A nanobody against an OmpA-like domain protein

The target is the OmpA-like domain-containing protein of Acidomonas methanolica, or possibly one domain of it.

Target sequence: MTPPDVPPQPPAPVVIPPPAVAVQTYPPVPPTPVKPVAGAPGSAETEPDGMRLTFGSGSANLNPASLDALTALAKTLATEPTRRISLLAYAAGSEDDRSTSRRVALARALTVRAVLVNEGVATTRIYPRAIGLPPHGDASTPDRLDLIASGTVPAGPEQAQFGAVPPSSPAKATP

Starting nanobody (VHH), numbered sequentially: QVQLVESGGGLVQPGRSLRLSCAASGYKFDVFRMAWYRQAPGKQRELVASIFSFGYTNYADSVKGRFTISRDNGKNTVYLQMNSLKPEDTAVYYCNVGSEKYWGQGTQVTVSS

Predicted starting complex, target first:
Amino acid sequence: MTPPDVPPQPPAPVVIPPPAVAVQTYPPVPPTPVKPVAGAPGSAETEPDGMRLTFGSGSANLNPASLDALTALAKTLATEPTRRISLLAYAAGSEDDRSTSRRVALARALTVRAVLVNEGVATTRIYPRAIGLPPHGDASTPDRLDLIASGTVPAGPEQAQFGAVPPSSPAKATP
Amino acid sequence: QVQLVESGGGLVQPGRSLRLSCAASGYKFDVFRMAWYRQAPGKQRELVASIFSFGYTNYADSVKGRFTISRDNGKNTVYLQMNSLKPEDTAVYYCNVGSEKYWGQGTQVTVSS
Repeated sequence: MTPPDVPPQPPAPVVIPPPAVAVQTYPPVPPTPVKPVAGAPGSAETEPDGMRLTFGSGSANLNPASLDALTALAKTLATEPTRRISLLAYAAGSEDDRSTSRRVALARALTVRAVLVNEGVATTRIYPRAIGLPPHGDASTPDRLDLIASGTVPAGPEQAQFGAVPPSSPAKATP
Repeated sequence: QVQLVESGGGLVQPGRSLRLSCAASGYKFDVFRMAWYRQAPGKQRELVASIFSFGYTNYADSVKGRFTISRDNGKNTVYLQMNSLKPEDTAVYYCNVGSEKYWGQGTQVTVSS
């Protein structure tokens, strides 16, 4: 008799969110310009390698400040053609209705993708991930999107890093 | 001139802990991603952990659950708490900031009996 590999009760909830569905980018006619929504809740925290956007409940609307910050980052990313951009989108909601949270997260990812595309970021560089509910134990606000720009592995200190010029503003220092 | 200075490395027995610090000077990095990489002899440098200014963290699979990255923007410093150290964690650990140009000189971590 082979021992069972399955425990006698369902495992404790494996609070690993399902993998976000990879959204294929379509290159149709250019996306409709994203319009800011005055008074929409939310904020943008920008750095050269990424951004955290927060949103009002159930909403993908961007207030003017958030749209301006995102547009500025998008223009910088358009000048950096080798960088990949992950859009990790989340939404508050109930564990009993994960599809609603995933749909809100998708709307957020597609809104941000449209801003990137309209500023010249190639669709093949953008990886939207509509995660929906955040993983268990995530202390960050659930109504958010994290934009993570990655690319080549940084050169190591074994090369001439001495005397390097400090980074300028949060917008990437241009070569 | 920008400098990143690592400290906290050393020789420890397996199962013990170390806390690495990386103090940045010459510029304020509170809006930049900070990271720890490591390189063992004869191996390629690998990302250990990274932390964005807004709190997003990422870890190599080999260190998840044992290592914790954190930052103190007021002190312009990033930390790596390394618990349950194993001999395979032996490497030079490097602090890195944002774009690929800014590295510390490294701090040696050796885990052996």

All structures and binding effects here were computed rather than measured, and they may be mistaken.

Variant 1. For F32M/F52W, predicted affinity was severely compromised relative to the starting design, which remained the reference. In that design the binder's F32, in CDR1, rested against the target's loop residue P48, while F52, in CDR2, lay against target E47, D49 and I148. The variant could not be placed on the target with confidence, so there were no new contacts to read. Methionine trades a flat ring for a flexible chain, and tryptophan adds a second ring that may not fit among those three neighbours, but the two effects could not be separated.

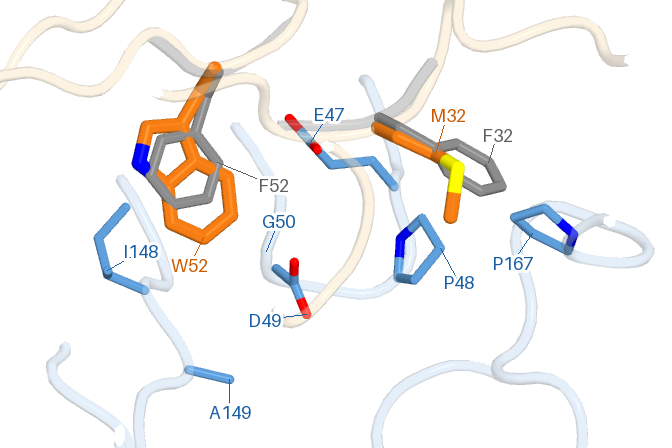
F32M/F52W laid onto the earlier design's pose near target E47, P48, D49 and I148, with old side chains in gray, new ones in orange and target residues in blue. Each close-up shows one of several predicted models, with close polar atoms joined by dashes; the text follows the consensus of the predictions, so the two can differ.

Variant 2. The expected effect of Y27V/K101W on affinity was essentially nil, and the reference was unchanged. Neither the binder's Y27 in CDR1 nor its K101 in CDR3 had held a steady contact with the target. V27 made none either, and W101 only grazed the target's P167, with some shift in the pose. Both positions seemed to lie outside the working interface, where even a large change in size or charge had little to act on.

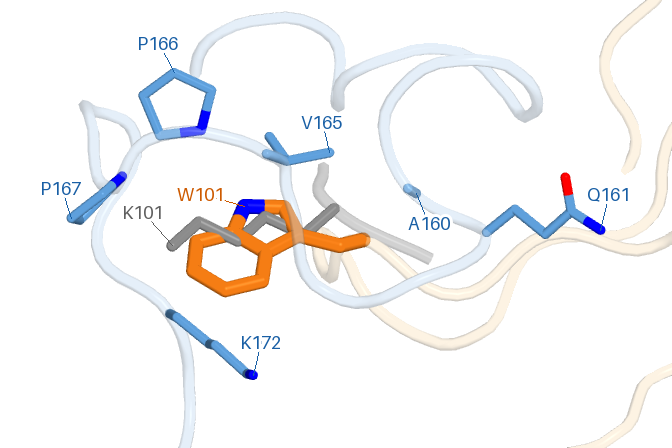
K101W, with target V165, P166 and P167 among the residues drawn.

Variant 3. The prediction placed F54Y/Y56H far below the reference, and the pair was dropped. Both swaps fell in the binder's CDR2. F54 had been nestled among the target's strand residues E45, E47, G50, M51, R52 and I148, with its main chain hydrogen-bonded to R52, and Y56 had covered target L88 and I148. No reliable pose emerged for the variant. Each swap made a ring more polar, which could be costly against aliphatic surface, though this pair alone could not show which mattered.

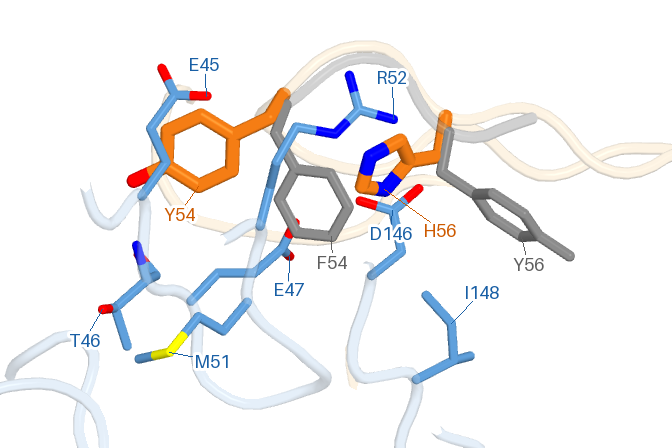
F54Y/Y56H laid onto the earlier design's pose, near target E45, E47, M51, R52 and I148.

Variant 4. The binder with V31K/F32N was predicted to bind more avidly than the reference, and it became the new reference. In CDR1, V31 had brushed the target's T46, E47 and P48, and F32 had packed against P48. Afterwards K31 and N32 each made only glancing contact with E47 and P48, and the pose shifted. The ring at binder position 32 was evidently dispensable. A lysine and an asparagine may suit the margin of an acidic patch better than two hydrophobic side chains, but no salt bridge appeared, and these light contacts did not explain the gain.

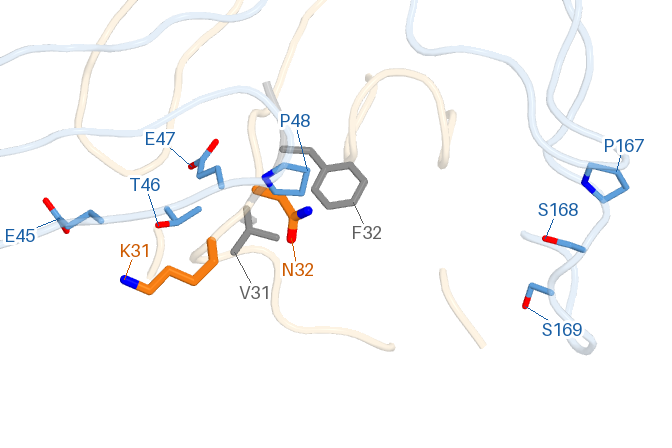
V31K/F32N beside target T46, E47 and P48.

Variant 5. As a result of F54Y alone, a great deal of predicted affinity was lost, and the swap was not kept. In the reference, the binder's F54 sat against target E47, G50, M51, R52 and I148, still with its main-chain bond to R52. With tyrosine, the binder had no dependable pose. The only difference was a hydroxyl at the tip of the ring, which suggested a close-fitting site with either no room or no partner for that group. This swap would have been enough to account for variant 3, leaving the effect of Y56H unknown.

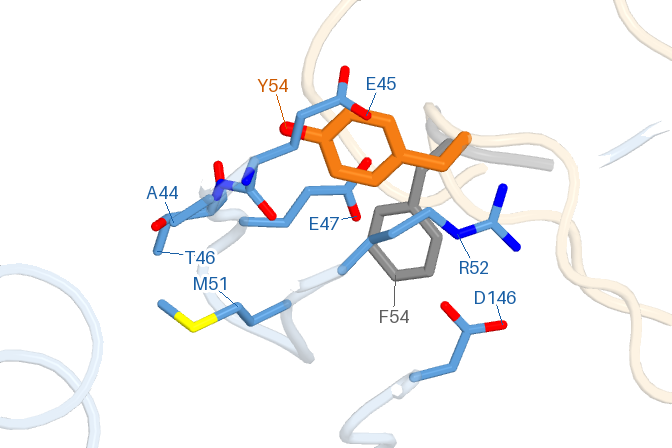
F54Y laid onto the earlier design's pose, near target E45, E47, M51 and R52.

Variant 6. The double mutant R33V/F52W was classed as strongly affinity-reducing in the prediction, and the reference stood. The binder's R33, in CDR1, had hydrogen-bonded through its main chain to target E47 and rested against D49, while F52 had contacted both of those acids and I148. The variant's position on the target was left unresolved. Valine keeps the main-chain groups but gives up reach and a positive charge beside an acidic turn. F52W was shared with variant 1, which cast suspicion on the larger ring without isolating it from its companion swaps.

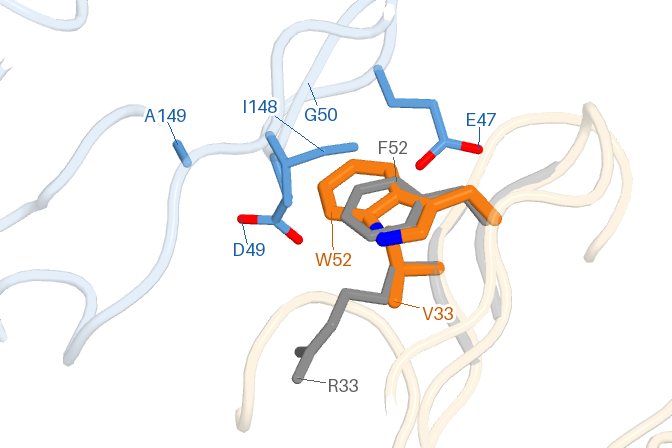
R33V/F52W laid onto the earlier design's pose, near target E47, D49 and I148.

Variant 7. With F54K, predicted affinity was badly compromised, and the reference kept its phenylalanine. The ring's contacts with target E47, G50, M51, R52 and I148 gave way to a model with no trustworthy placement. A lysine in this CDR2 position could in principle pair with E47, but it would also bring a positive charge close to R52 and replace a broad, rigid face with a thin, mobile chain. The site appeared to reward shape and nonpolar contact more than charge pairing, despite its charged residues.

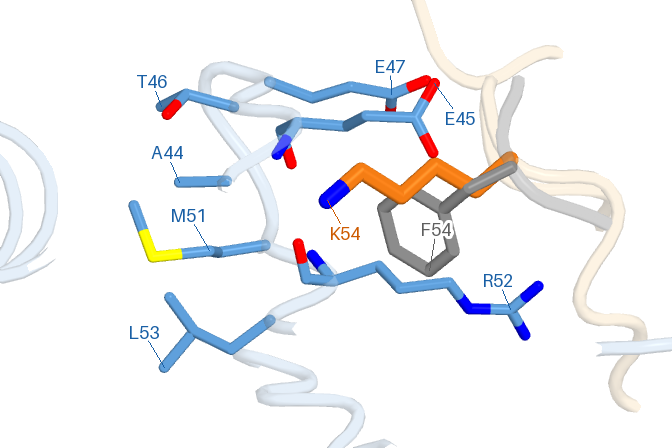
F54K laid onto the earlier design's pose, near target E45, E47, M51 and R52.

Variant 8. The computed effect of F54L/S99N on affinity was highly detrimental, and neither swap was retained. The binder adopted a different pose, in which L54 touched target E47, D146 and I148 but lacked the phenylalanine's contacts with G50, M51 and R52, including the main-chain hydrogen bond. In CDR3, S99 had been hydrogen-bonded to target D49, whereas N99 bonded to the backbone of A149 and leaned on S150. The thinner contact at position 54 suggested that hydrophobicity alone could not stand in for the flat ring, although S99N may have shared in the loss.

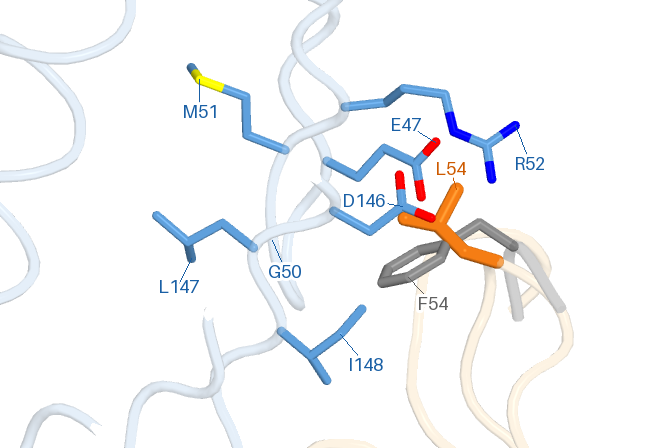
F54L, with target E47, G50, M51, R52, D146 and I148 drawn around it.

Variant 9. The modelling put F54N/E100V well below the reference by a large margin, so the reference stayed. The binder's E100, in CDR3, had only skimmed the target's Q159, in contrast to the extensive packing of F54 on the strands around R52. No convincing pose was found for the variant. A small polar amide would leave much of the ring's space unfilled, making F54N the likelier cause, but E100V was not tested on its own.

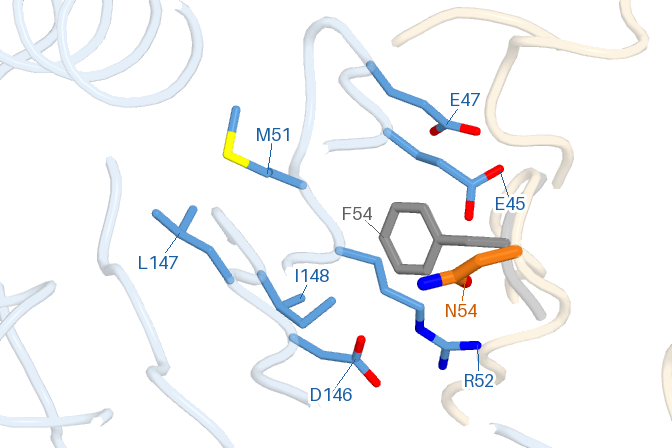
F54N laid onto the earlier design's pose, near target E47, M51, R52 and I148.

Variant 10. The binder with F54W was expected to bind far less avidly than the reference and was set aside. Tryptophan preserved the aromatic character of the CDR2 residue that lay among target E47, G50, M51, R52 and I148, yet the complex could not be modelled with any assurance. Together with the tyrosine result, this implied that being aromatic was not sufficient. The site seemed matched to the dimensions of a plain phenyl ring, with little allowance for anything longer or wider.

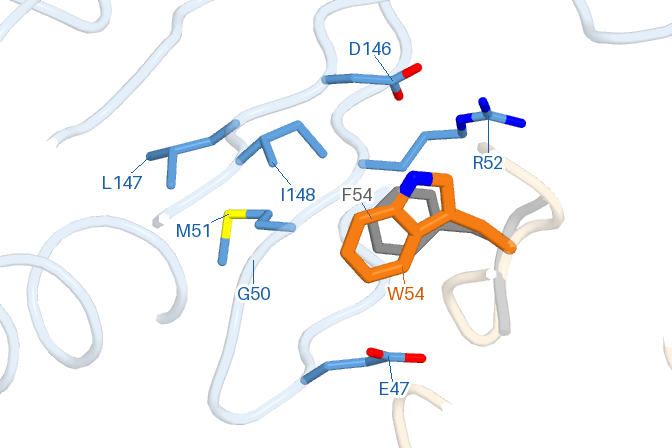
F54W laid onto the earlier design's pose, near target E47, G50, M51, R52 and I148.

Variant 11. As a result of T57I/S99Y, predicted affinity was gained, and both swaps passed into the new reference. Binder position 57, in CDR2, had no lasting contact with the target as either threonine or isoleucine. In CDR3, S99 had offered a hydrogen bond to target D49. With a shift in pose, Y99 spread over the target's loop residues D49, S150 and G151, and hydrogen-bonded to the backbone of G151 and to S169. A tyrosine can cover such small residues while keeping a hydroxyl for polar partners. The contacts therefore pointed to S99Y, though an indirect contribution from T57I could not be excluded.

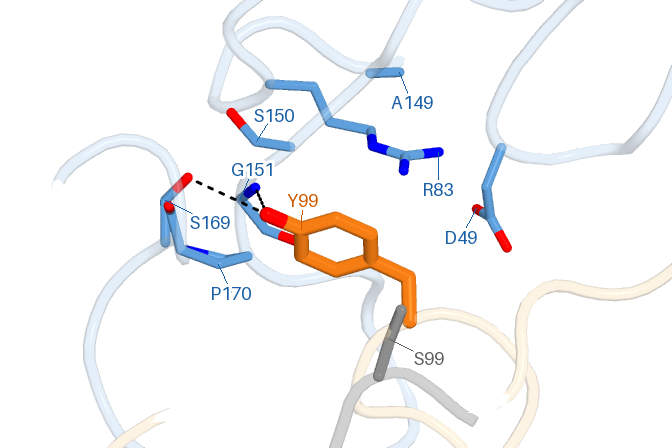
S99Y among target D49, S150, G151 and S169.

Variant 12. The single mutant E100D was classed as affinity-enhancing in the prediction and took over as the reference. The binder's E100 had hovered at the edge of contact with target T152, S168, S169 and P170. In a different pose, D100 settled against the target's loop residue V153 and hydrogen-bonded to its backbone. The charge was unchanged, so the benefit probably came from geometry. Aspartate is one methylene shorter and has less freedom to lose on binding, and here it exchanged several loose approaches for one defined attachment.

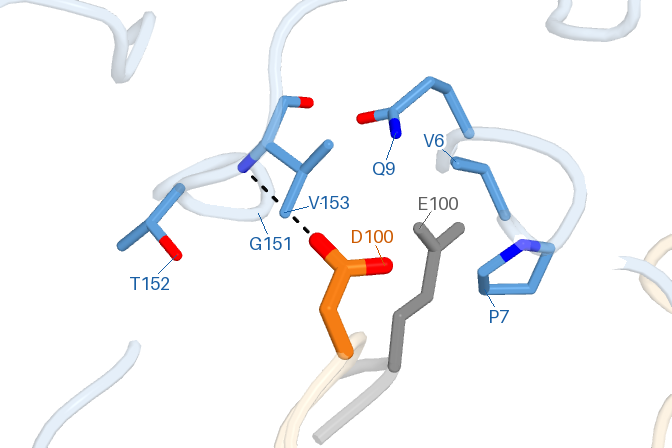
E100D, with the old binder laid onto the new pose, near target G151, T152 and V153.

Variant 13. For Y56R, predicted affinity was heavily compromised, and the reference retained its tyrosine. The binder's Y56 had lain across the target's L88 and I148, two aliphatic strand residues well suited to a ring face. R56, in a changed pose, kept contact with I148 and found a hydrogen bond to target Y90, but it lost L88 and came close to the like charge of target R144. The lost hydrophobic packing and the repulsion plausibly outweighed the new bond.

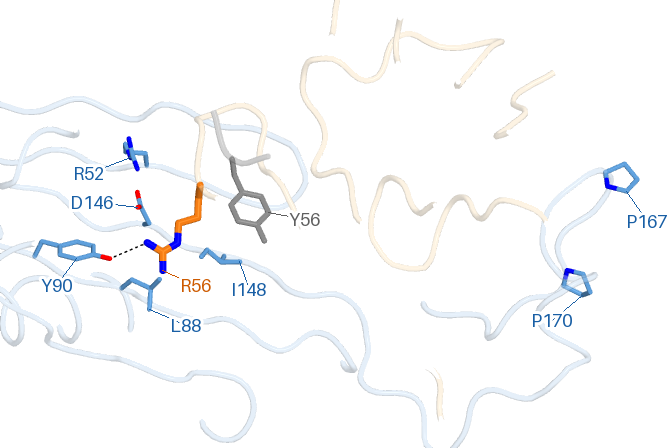
Y56R, with target R52, L88, Y90 and I148 drawn.

Variant 14. The expected effect of S53Y/G55S on affinity was sharply detrimental, and the pair was discarded. These CDR2 positions flank the binder's F54. S53 had held target E47 with two hydrogen bonds, one from its main chain, and G55 had lightly touched R52. The variant bound in another pose, with Y53 against target E45, the bonds from that position to E47 gone, and S55 making no steady contact. Tyrosine was probably too long to reproduce the serine's bonding. Glycine may also have allowed a turn conformation that serine disfavors, so either swap could have displaced the loop.

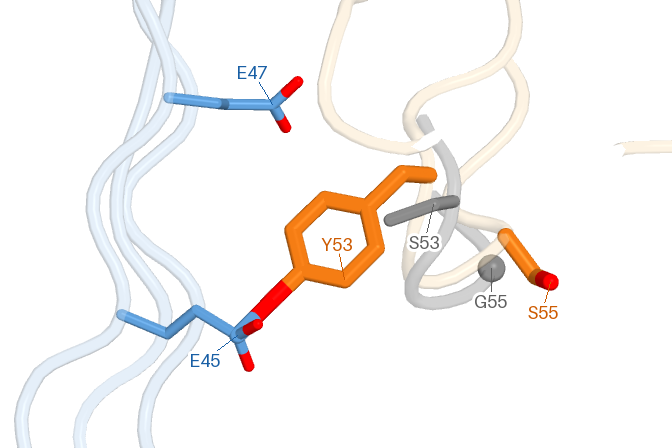
S53Y/G55S, with the old binder laid onto the new pose, beside target E45 and E47.

Variant 15. The calculation ranked F54Y/Y56R far beneath the reference, which was again unchanged. The binder's F54 had packed against target E45, E47, G50, M51, R52 and I148, and Y56 against L88 and I148, so the two rings shared I148 between them. The variant yielded no credible pose. Each swap had already caused a large predicted loss alone, and there was no sign that one compensated for the other, even with the added CDR3 contacts of the reference.

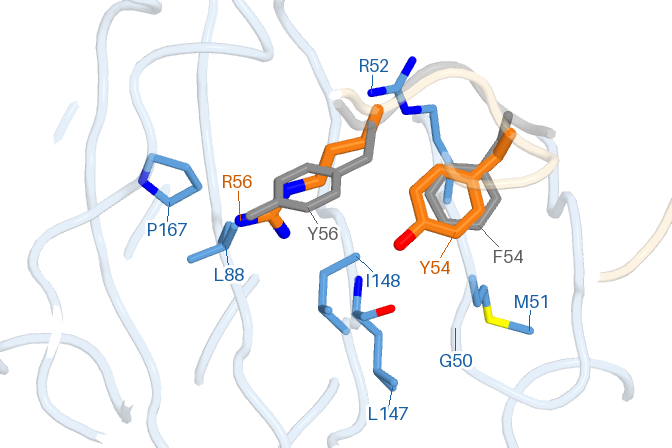
F54Y/Y56R laid onto the earlier design's pose, near target M51, R52, L88 and I148.

Variant 16. The binder with F54D was predicted to bind much less avidly than the reference and was not carried forward. The phenylalanine's broad contact with the target strands was replaced by a model too uncertain to interpret. Aspartate might have paired with target R52, but it is short and would have set a negative charge near E45 and E47. As with lysine, a possible salt bridge was apparently no substitute for a ring that filled the site.

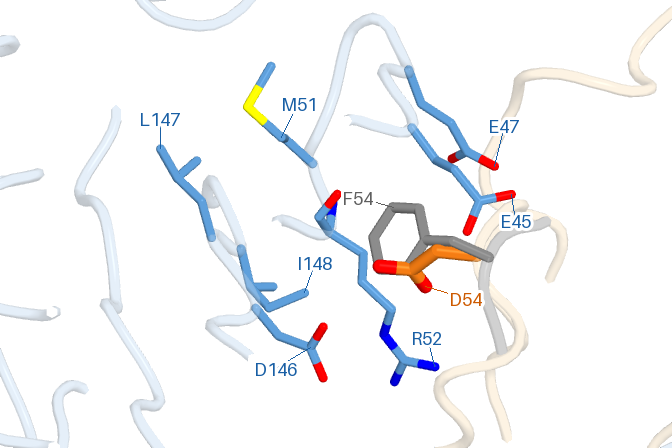
F54D laid onto the earlier design's pose, near target E45, E47, R52 and I148.

The best design overall was variant 12, carrying V31K/F32N/T57I/S99Y/E100D. It was predicted to bind far better than the starting nanobody, and its interface was modelled with confidence.

Final sequence: QVQLVESGGGLVQPGRSLRLSCAASGYKFDKNRMAWYRQAPGKQRELVASIFSFGYINYADSVKGRFTISRDNGKNTVYLQMNSLKPEDTAVYYCNVGYDKYWGQGTQVTVSS

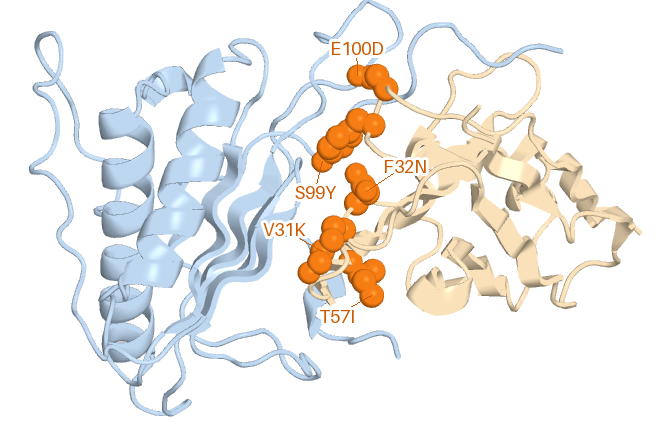
The whole final complex, with the target in pale blue, the binder in pale orange and the side chains that differ from the start as orange spheres.

The predictions favored a binder built around an intact CDR2, set against the target's E45 to R52 segment and the strand residues L88 and I148. Binder position 54 called for phenylalanine, since every variant with a larger, smaller, polar or charged residue there fared far worse. Y56 supplied a ring for target L88 and I148, and arginine was a poor replacement. F52 bridged target E47, D49 and I148, while S53 and the main chain of R33 hydrogen-bonded to E47. These three and G55 looked best left alone, although they were only ever changed alongside other residues.

The predicted gains came around that core. In CDR3 the models favored a tyrosine at 99, introduced together with I57, which in the final design covered target D49 and A149 to G151 and bonded to the backbone of A149. They also favored the short acid D100 against target V153. The polar pair K31 and N32 was preferred at the CDR1 margin, and changes at 27 and 101 together made little difference. What the predictions argued against was extra bulk in CDR2, or trading its well-fitted rings for charges simply because the target had charged residues nearby.